A phenylalanine in a loop of peptide deformylase offers an aromatic surface to the 73-residue minibinder examined here. All structures and binding effects described are computed predictions, not measurements.

Target: MSVRPIVIAGEPVLHRAAALVTEFDDELRTLVEDMYETNVAANGVGLAAPQIGVGLRVFIWKMGNEDGVPEQGHVINPTVTTSKIPQERPNPDEETEGCLSVPGEAFPLKRADRAHVIGFDLDGNRVEFDATGWFARCMQHEYDHLNGTLYVDRLDDRQAKKARKAVKRNGWGKPGNSWHPGVDRDPFGHDEDDNDEHADELIG

Starting binder: MIKELSESDREAFEAIRERLEEILRRSLPGKSDEQIEEMVENAMMILIELFAAYPEFGSLRELAEAFGIPVGP

Predicted complex (target, then binder):
Amino acid sequence: MSVRPIVIAGEPVLHRAAALVTEFDDELRTLVEDMYETNVAANGVGLAAPQIGVGLRVFIWKMGNEDGVPEQGHVINPTVTTSKIPQERPNPDEETEGCLSVPGEAFPLKRADRAHVIGFDLDGNRVEFDATGWFARCMQHEYDHLNGTLYVDRLDDRQAKKARKAVKRNGWGKPGNSWHPGVDRDPFGHDEDDNDEHADELIG
Amino acid sequence: MIKELSESDREAFEAIRERLEEILRRSLPGKSDEQIEEMVENAMMILIELFAAYPEFGSLRELAEAFGIPVGP
């Protein structure tokens, strides 16, 4: 069980669809355990396997929710379906997303209000639940990672331009960039107080 | 409509399904036939969606190998 480096936008594994999990073995169990440890060390509320360089269809979450789902869990070979995404502009005070693979950046993004998640756990037991609010946002975010999509790929033109400038300014957008939670300085400043409950949560 | 399967791809679909079932039964020997079938159907649905999303793969067999189902000779 170890904290793994988080790869940054430009790493190829983040930009292609992840492979199906077919072997439910000890290596898969170790992967999930490392993802939990890495997410905790990064102060994240979710993490997908591609973010630690592993191109497999696995994601985790760790966040409080009101949907009757455990605060920490994992899904293997998930399918996520959603309600209609509202057409309004995102509210930057309540709908600003960050990503551990675009460290230190955050941008407003509209997501669906509800998500339905189906998949399997490490023991091959079916996992199925509904998510709402920030939990639904997290499920959509992590599922996107499995399809080679970062949240910055979904921004409107104005915000996308800002995100591209930030990627270029930091020297990202090419292979070989990562940060190591618990070793490198936290790029989001997790030790500062914040009055917005959502702003303390890092989506993976 | 999503990409229509050729006759060769339809044959590959069934072969892939059978191979995935074998792999999952070995990996999860305590699961019932119904539980394994659910996992196989879930994986096959994902594979077909990927096949539609990645037109550069010339066949379902080629895609299956690229996206996690080892396909024997």

The binder's first helix lies along target T22 to F24, its second crosses target N77 and F120, and its third meets target A17 to L20. Each trial modifies the baseline, the best design so far. Changed positions always belong to the binder.

## Trial 1

The changes are L to R at position 20, in helix 1, and P to G at position 70, in the tail. The leucine rests on target T22, while the proline has no lasting contact. Predicted affinity is far lower, with no reliable binding mode. A charge in a nonpolar contact or a looser tail could be responsible.

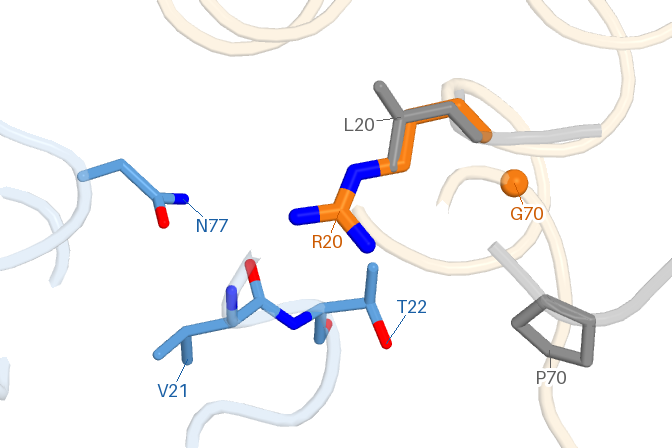
Changes at positions 20 and 70 overlaid on the baseline pose near target V21, T22 and N77, with old side chains gray, new ones orange and target residues blue. Only one of the repeated predictions is pictured each time, with dashes for its possible hydrogen bonds; a bond that most other predictions lack is treated as absent in the text.

## Trial 2

This trial combines L to I at position 28, Q to T at 35, E to W at 38 and A to V at 43. Loop residue L28 touches target F24 and G124. In helix 2, Q35 grazes target N125, E38 grazes F120 and R126, and A43 meets L20. The set is predicted to be harmful. Although W38 settles against target F120 and R126 and V43 adds N77, I28 loses G124 and binder L20 leaves T22. Added bulk may disturb the neighboring fit.

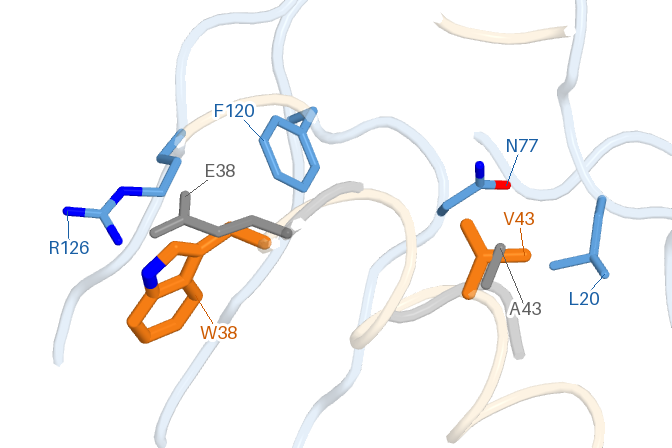
E to W at 38 and A to V at 43, with target L20, N77, F120 and R126.

## Trial 3

Here R goes to S at position 26, L to I at 28, L to M at 50 and P to L at 70. R26 forms a salt bridge with target E23, L28 covers F24 and G124, L50 brushes A17 and R57, and P70 makes no regular contact. Predicted affinity is much lower, and the binder cannot be placed with confidence. Because I28 still docks in trial 2, the other changes probably contribute.

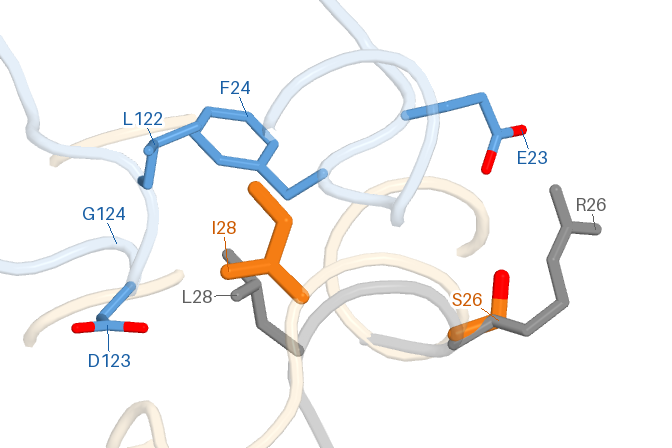
Changes at positions 26 and 28 overlaid on the baseline pose, with target E23, F24 and G124.

## Trial 4

The changes are I to L at position 23, which touches target T22, and N to H at 42, which touches F120 and hydrogen-bonds to the N77 backbone. Predicted affinity is higher, and this pair enters the baseline. L23 keeps its contact. H42 retains the hydrogen bond while spreading over target T79, I118 and F120, and binder I46 also gains T79. A flat, polar ring plausibly suits these strands by combining bonding with packing, though its effect is not separated from that of L23.

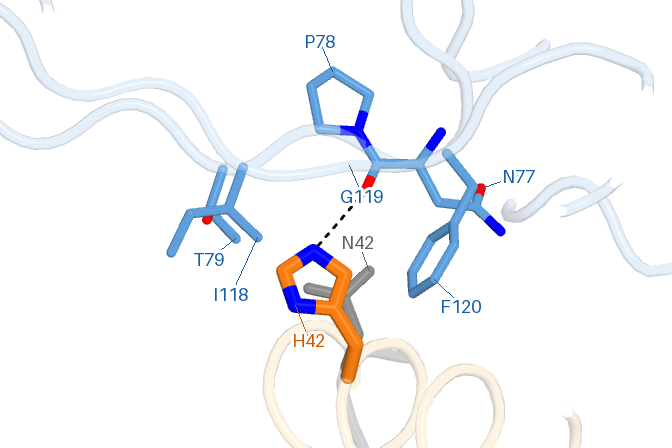
N to H at 42, with target N77, T79, I118 and F120.

## Trial 5

This variant has L to I at position 24, E to K at 38, Y to L at 54 and I to T at 69. L24 contacts target T22 and F24, and E38 now lies on F120 and forms a salt bridge with R126. Y54 touches target A17, and I69 touches L20. The combination is predicted to be very harmful, leaving no dependable pose. Repulsion between K38 and target R126 is one plausible cause.

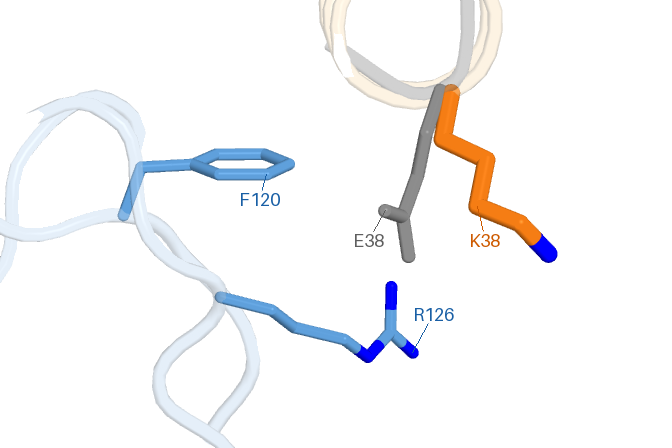
E to K at 38 overlaid on the baseline pose, with target F120 and R126.

## Trial 6

Helix 2 receives A to M at position 43, beside target L20, and M to G at 45, which skims T79. The pair is predicted to be harmless, with no clear gain, so the baseline stands. M43 extends to target T22 and N77, but binder L20 and L24 lose T22, E38 no longer packs against F120, and G45 makes no contact. Gains and losses may cancel, and glycine may weaken the helix.

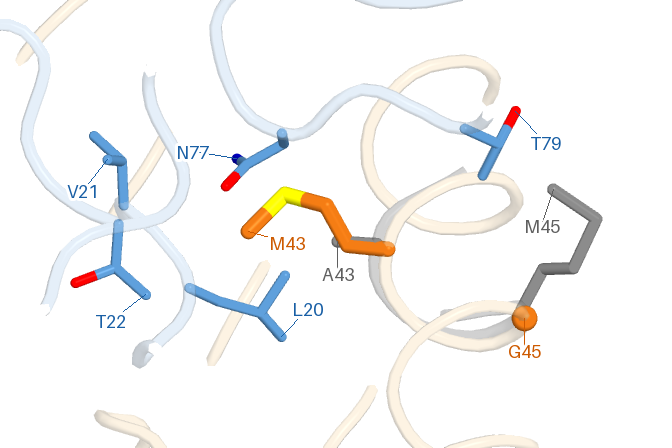
A to M at 43 and M to G at 45, with target L20, T22, N77 and T79.

## Trial 7

The changes are L to T at position 24, M to W at 39, H to S at 42 and M to N at 45. L24 touches target T22 and F24, M39 spans F24, F120 and G124, H42 bridges N77, T79, I118 and F120, and M45 grazes T79. Predicted affinity is far lower. T24 and N45 disengage, W39 misses target G124, and S42 keeps only F120. The shorter side chains probably leave gaps that tryptophan cannot fill.

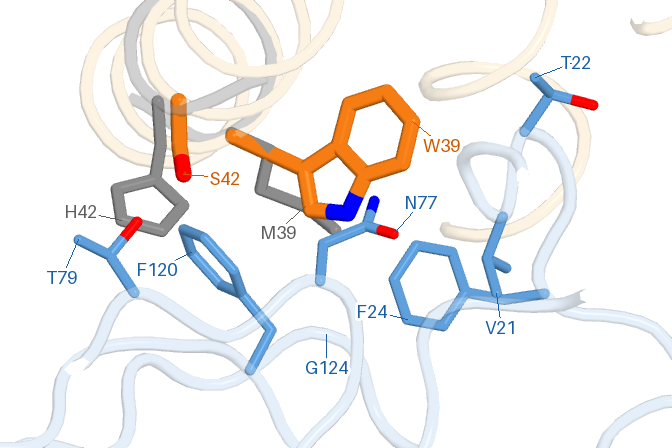
M to W at 39 and H to S at 42, with target F24, N77, T79, F120 and G124.

## Trial 8

Here L goes to I at position 24, L to G at 28, I to P at 46 and F to M at 67. Both leucines contact target F24, and I46 sits among L20, R57, N77 and T79. F67 touches target A17 and A18 and shares a backbone hydrogen bond with L20. Together the changes are predicted to be severely harmful, and no convincing complex forms. Proline may distort helix 2, while glycine removes a nonpolar side chain.

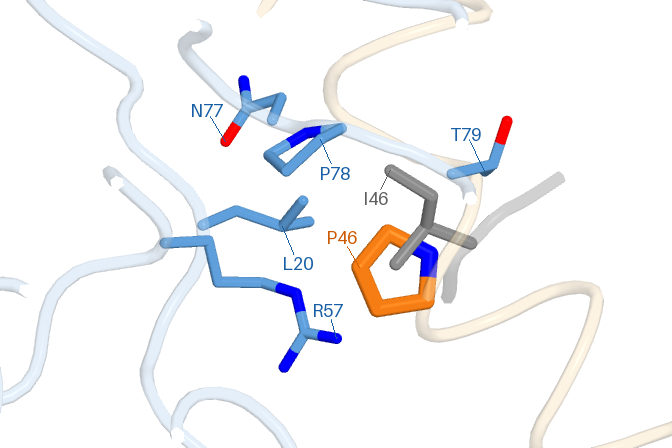
I to P at 46 overlaid on the baseline pose, with target L20, R57, N77 and T79.

## Trial 9

This trial joins L to N at position 24, S to I at 27, Q to G at 35 and H to Q at 42. L24 and S27 both meet target F24, the serine also bonding to its backbone. Q35 brushes target N125, and H42 lies across N77, T79, I118 and F120. Predicted affinity is much lower. Q42 hydrogen-bonds to target N77, T79 and I118, yet N24 scarcely reaches F24, I27 lacks the backbone bond, and G35 loses contact. Extra polar bonds apparently cannot offset the losses around target F24.

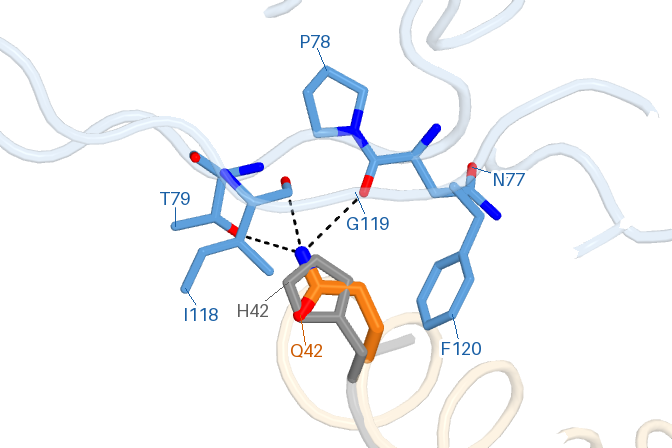
H to Q at 42, with target N77, T79, I118 and F120.

## Trial 10

The changes are R to Y at position 26, S to N at 27, E to M at 38 and F to G at 67. R26 now only grazes target E23, S27 bonds to the F24 backbone, E38 pairs with R126, and F67 covers A17 and A18. The set is predicted to be highly harmful, with no credible docking. Removing a salt bridge and an aromatic contact together may be too costly.

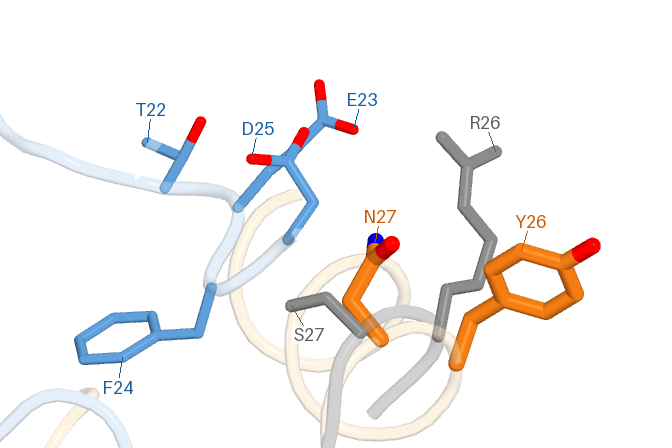
Changes at positions 26 and 27 overlaid on the baseline pose, with target T22, E23 and F24.

## Trial 11

Two lysines enter: R to K at position 26, on the fringe of target E23, and L to K at 50, which skims A17, R57 and N147. Predicted affinity is essentially unchanged, and neither is kept. K26 makes no lasting contact. K50 hydrogen-bonds to target N147 but approaches the positive R57, so attraction and repulsion may balance.

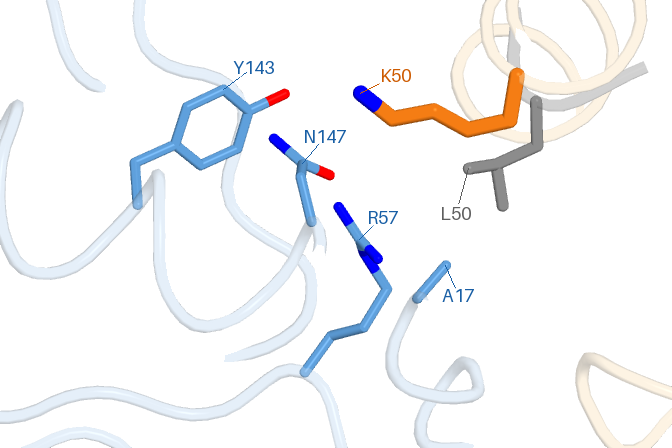
L to K at 50, with target A17, R57 and N147.

## Trial 12

This variant carries S to Q at position 27, F to Y at 67, G to S at 68 and I to E at 69. S27 touches target E23 and F24, F67 lies along A17, A18 and L20, G68 grazes A19 and T22, and I69 rests on L20. Predicted affinity is lower. Q27 adds a hydrogen bond to target E23, but Y67 loses the backbone bond to L20, and S68 and E69 make no steady contact. Greater polarity probably suits this nonpolar patch poorly.

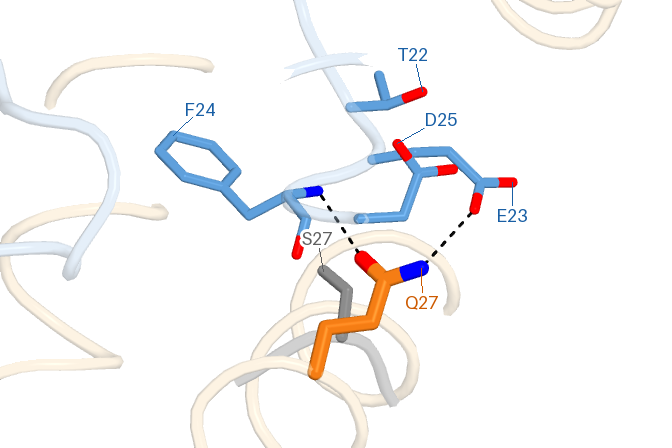
S to Q at 27, with target T22, E23 and F24.

## Trial 13

The changes are A to M at position 43, M to A at 44, F to M at 67 and I to V at 69. A43 and I69 touch target L20, M44 has no regular partner, and F67 covers A17 and A18 while bonding to L20. The combination is predicted to be helpful and becomes the baseline. M43 reaches target L20, T22 and N77, M67 keeps A17 and the backbone bond, and V69 only grazes L20 and T22. Binder Y54 gains a bond to the target N147 backbone. Since M43 brings no clear gain in trial 6, its benefit, if any, may depend on its neighbors.

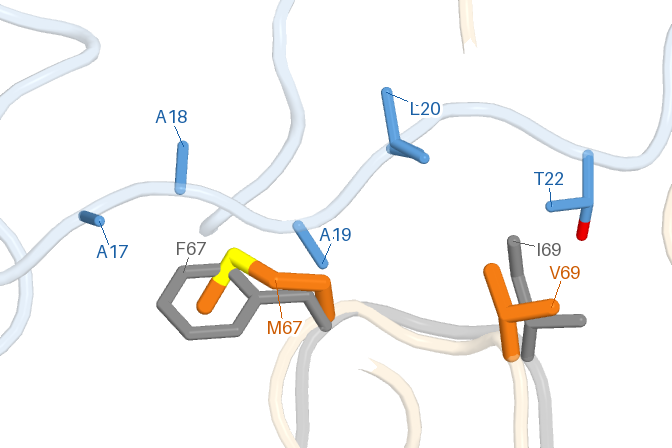
F to M at 67 and I to V at 69, with target A17, A18, L20 and T22.

## Trial 14

Near the termini, S goes to N at position 6 and G to P at 72, neither of which engages the target. Both together are predicted to be harmless but offer no advantage. The new residues also stay clear, which probably explains the result.

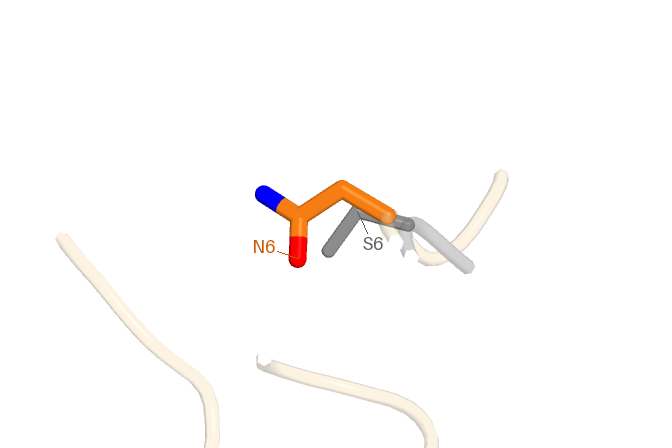
S to N at 6, with no target residue close enough to draw.

## Trial 15

A to Q at position 15, in helix 1, accompanies G to P at 72. Neither original residue holds a target contact. Predicted affinity stays about level, and the baseline is retained. Q15 and P72 likewise appear to lie outside the interface.

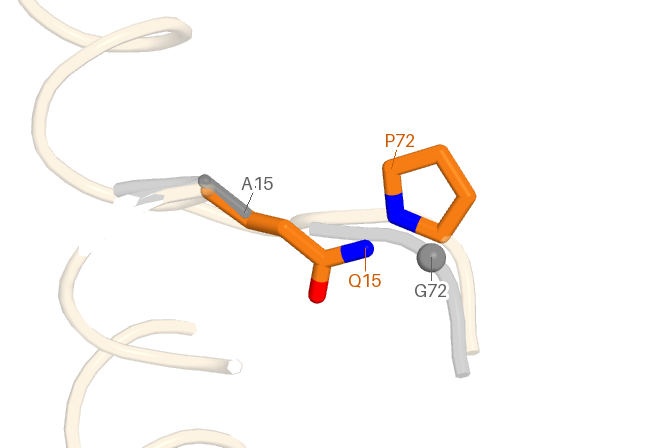
A to Q at 15 and G to P at 72, with no target residue close enough to draw.

## Trial 16

The changes are I to L at position 2, E to G at 7, E to Q at 37 and Y to N at 54. Only Y54 engages the target, touching A17 and bonding to the N147 backbone. The set is predicted to be harmless, without improving on the baseline. N54 loses both interactions, while binder L50 gains target R57. The tyrosine's contacts thus seem dispensable or replaceable.

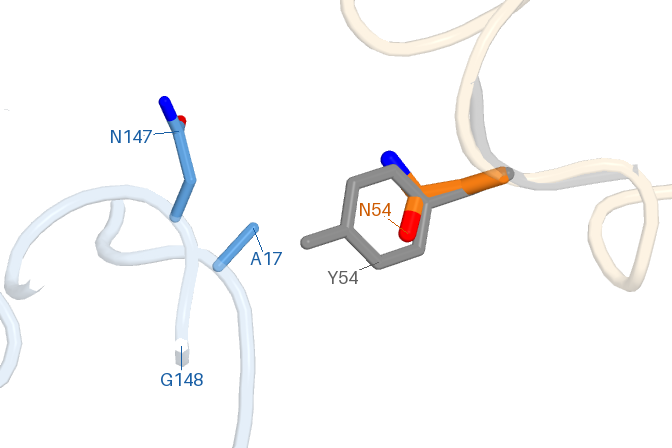
Y to N at 54, with target A17, N147 and G148.

## Trial 17

Here R goes to T at position 26, L to I at 28, M to K at 39 and G to A at 68. R26 grazes target E23, and G68 grazes A19 and T22. L28 and M39 share target F24 and G124, with M39 also reaching F120. Predicted affinity is far lower, and the pose becomes uncertain. Burying lysine between two phenylalanines is a likely cause, though it is not isolated.

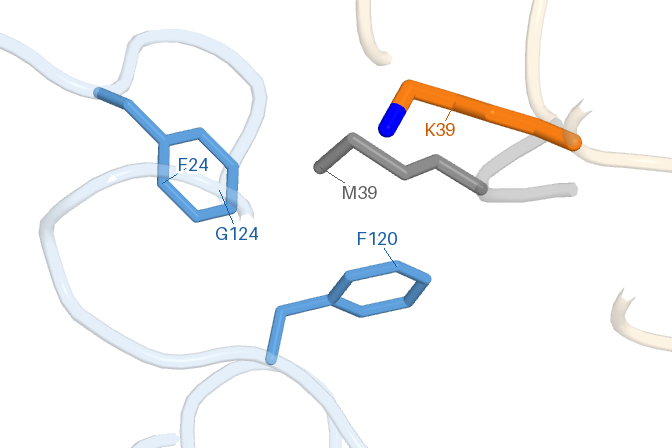
M to K at 39, with target F24, F120 and G124.

## The resulting design

The best design is that of trial 13, which includes the changes from trial 4 and has higher predicted affinity than the start.

Final binder: MIKELSESDREAFEAIRERLEELLRRSLPGKSDEQIEEMVEHMAMILIELFAAYPEFGSLRELAEAMGVPVGP

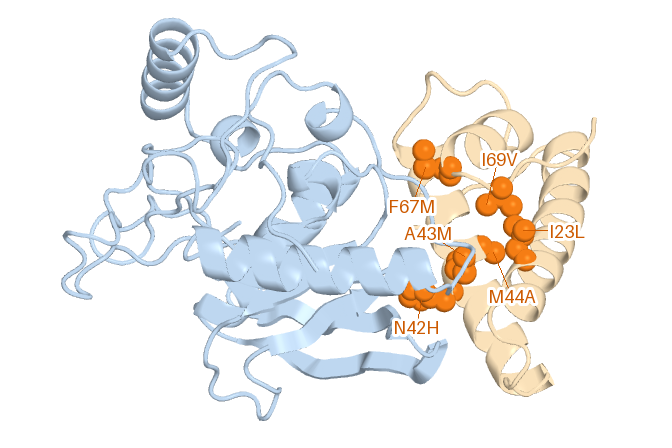
The final complex, with the target pale blue, the binder pale orange and side chains that differ from the start as orange spheres.

The predictions favor nonpolar cover for target F24, F120 and G124, supplied by binder L24, L28 and M39. Around target L20 and T22, they favor aliphatic side chains such as binder L23, M43, I46 and L47. Binder H42 combines packing on the strands with a bond to target N77. Other polar anchors in the best design are binder S27 to the target F24 backbone, K31 to D123 and N125, E38 to R126, and the M67 backbone to L20.

Changes are mostly tested in groups, so individual preferences remain inferences. The predictions argue against charges in the nonpolar patches, a positive residue facing target R126, proline within helix 2, and shorter or beta-branched replacements for binder L24 and L28. Binder positions 2, 6, 7, 15, 37, 54 and 72 appear more tolerant.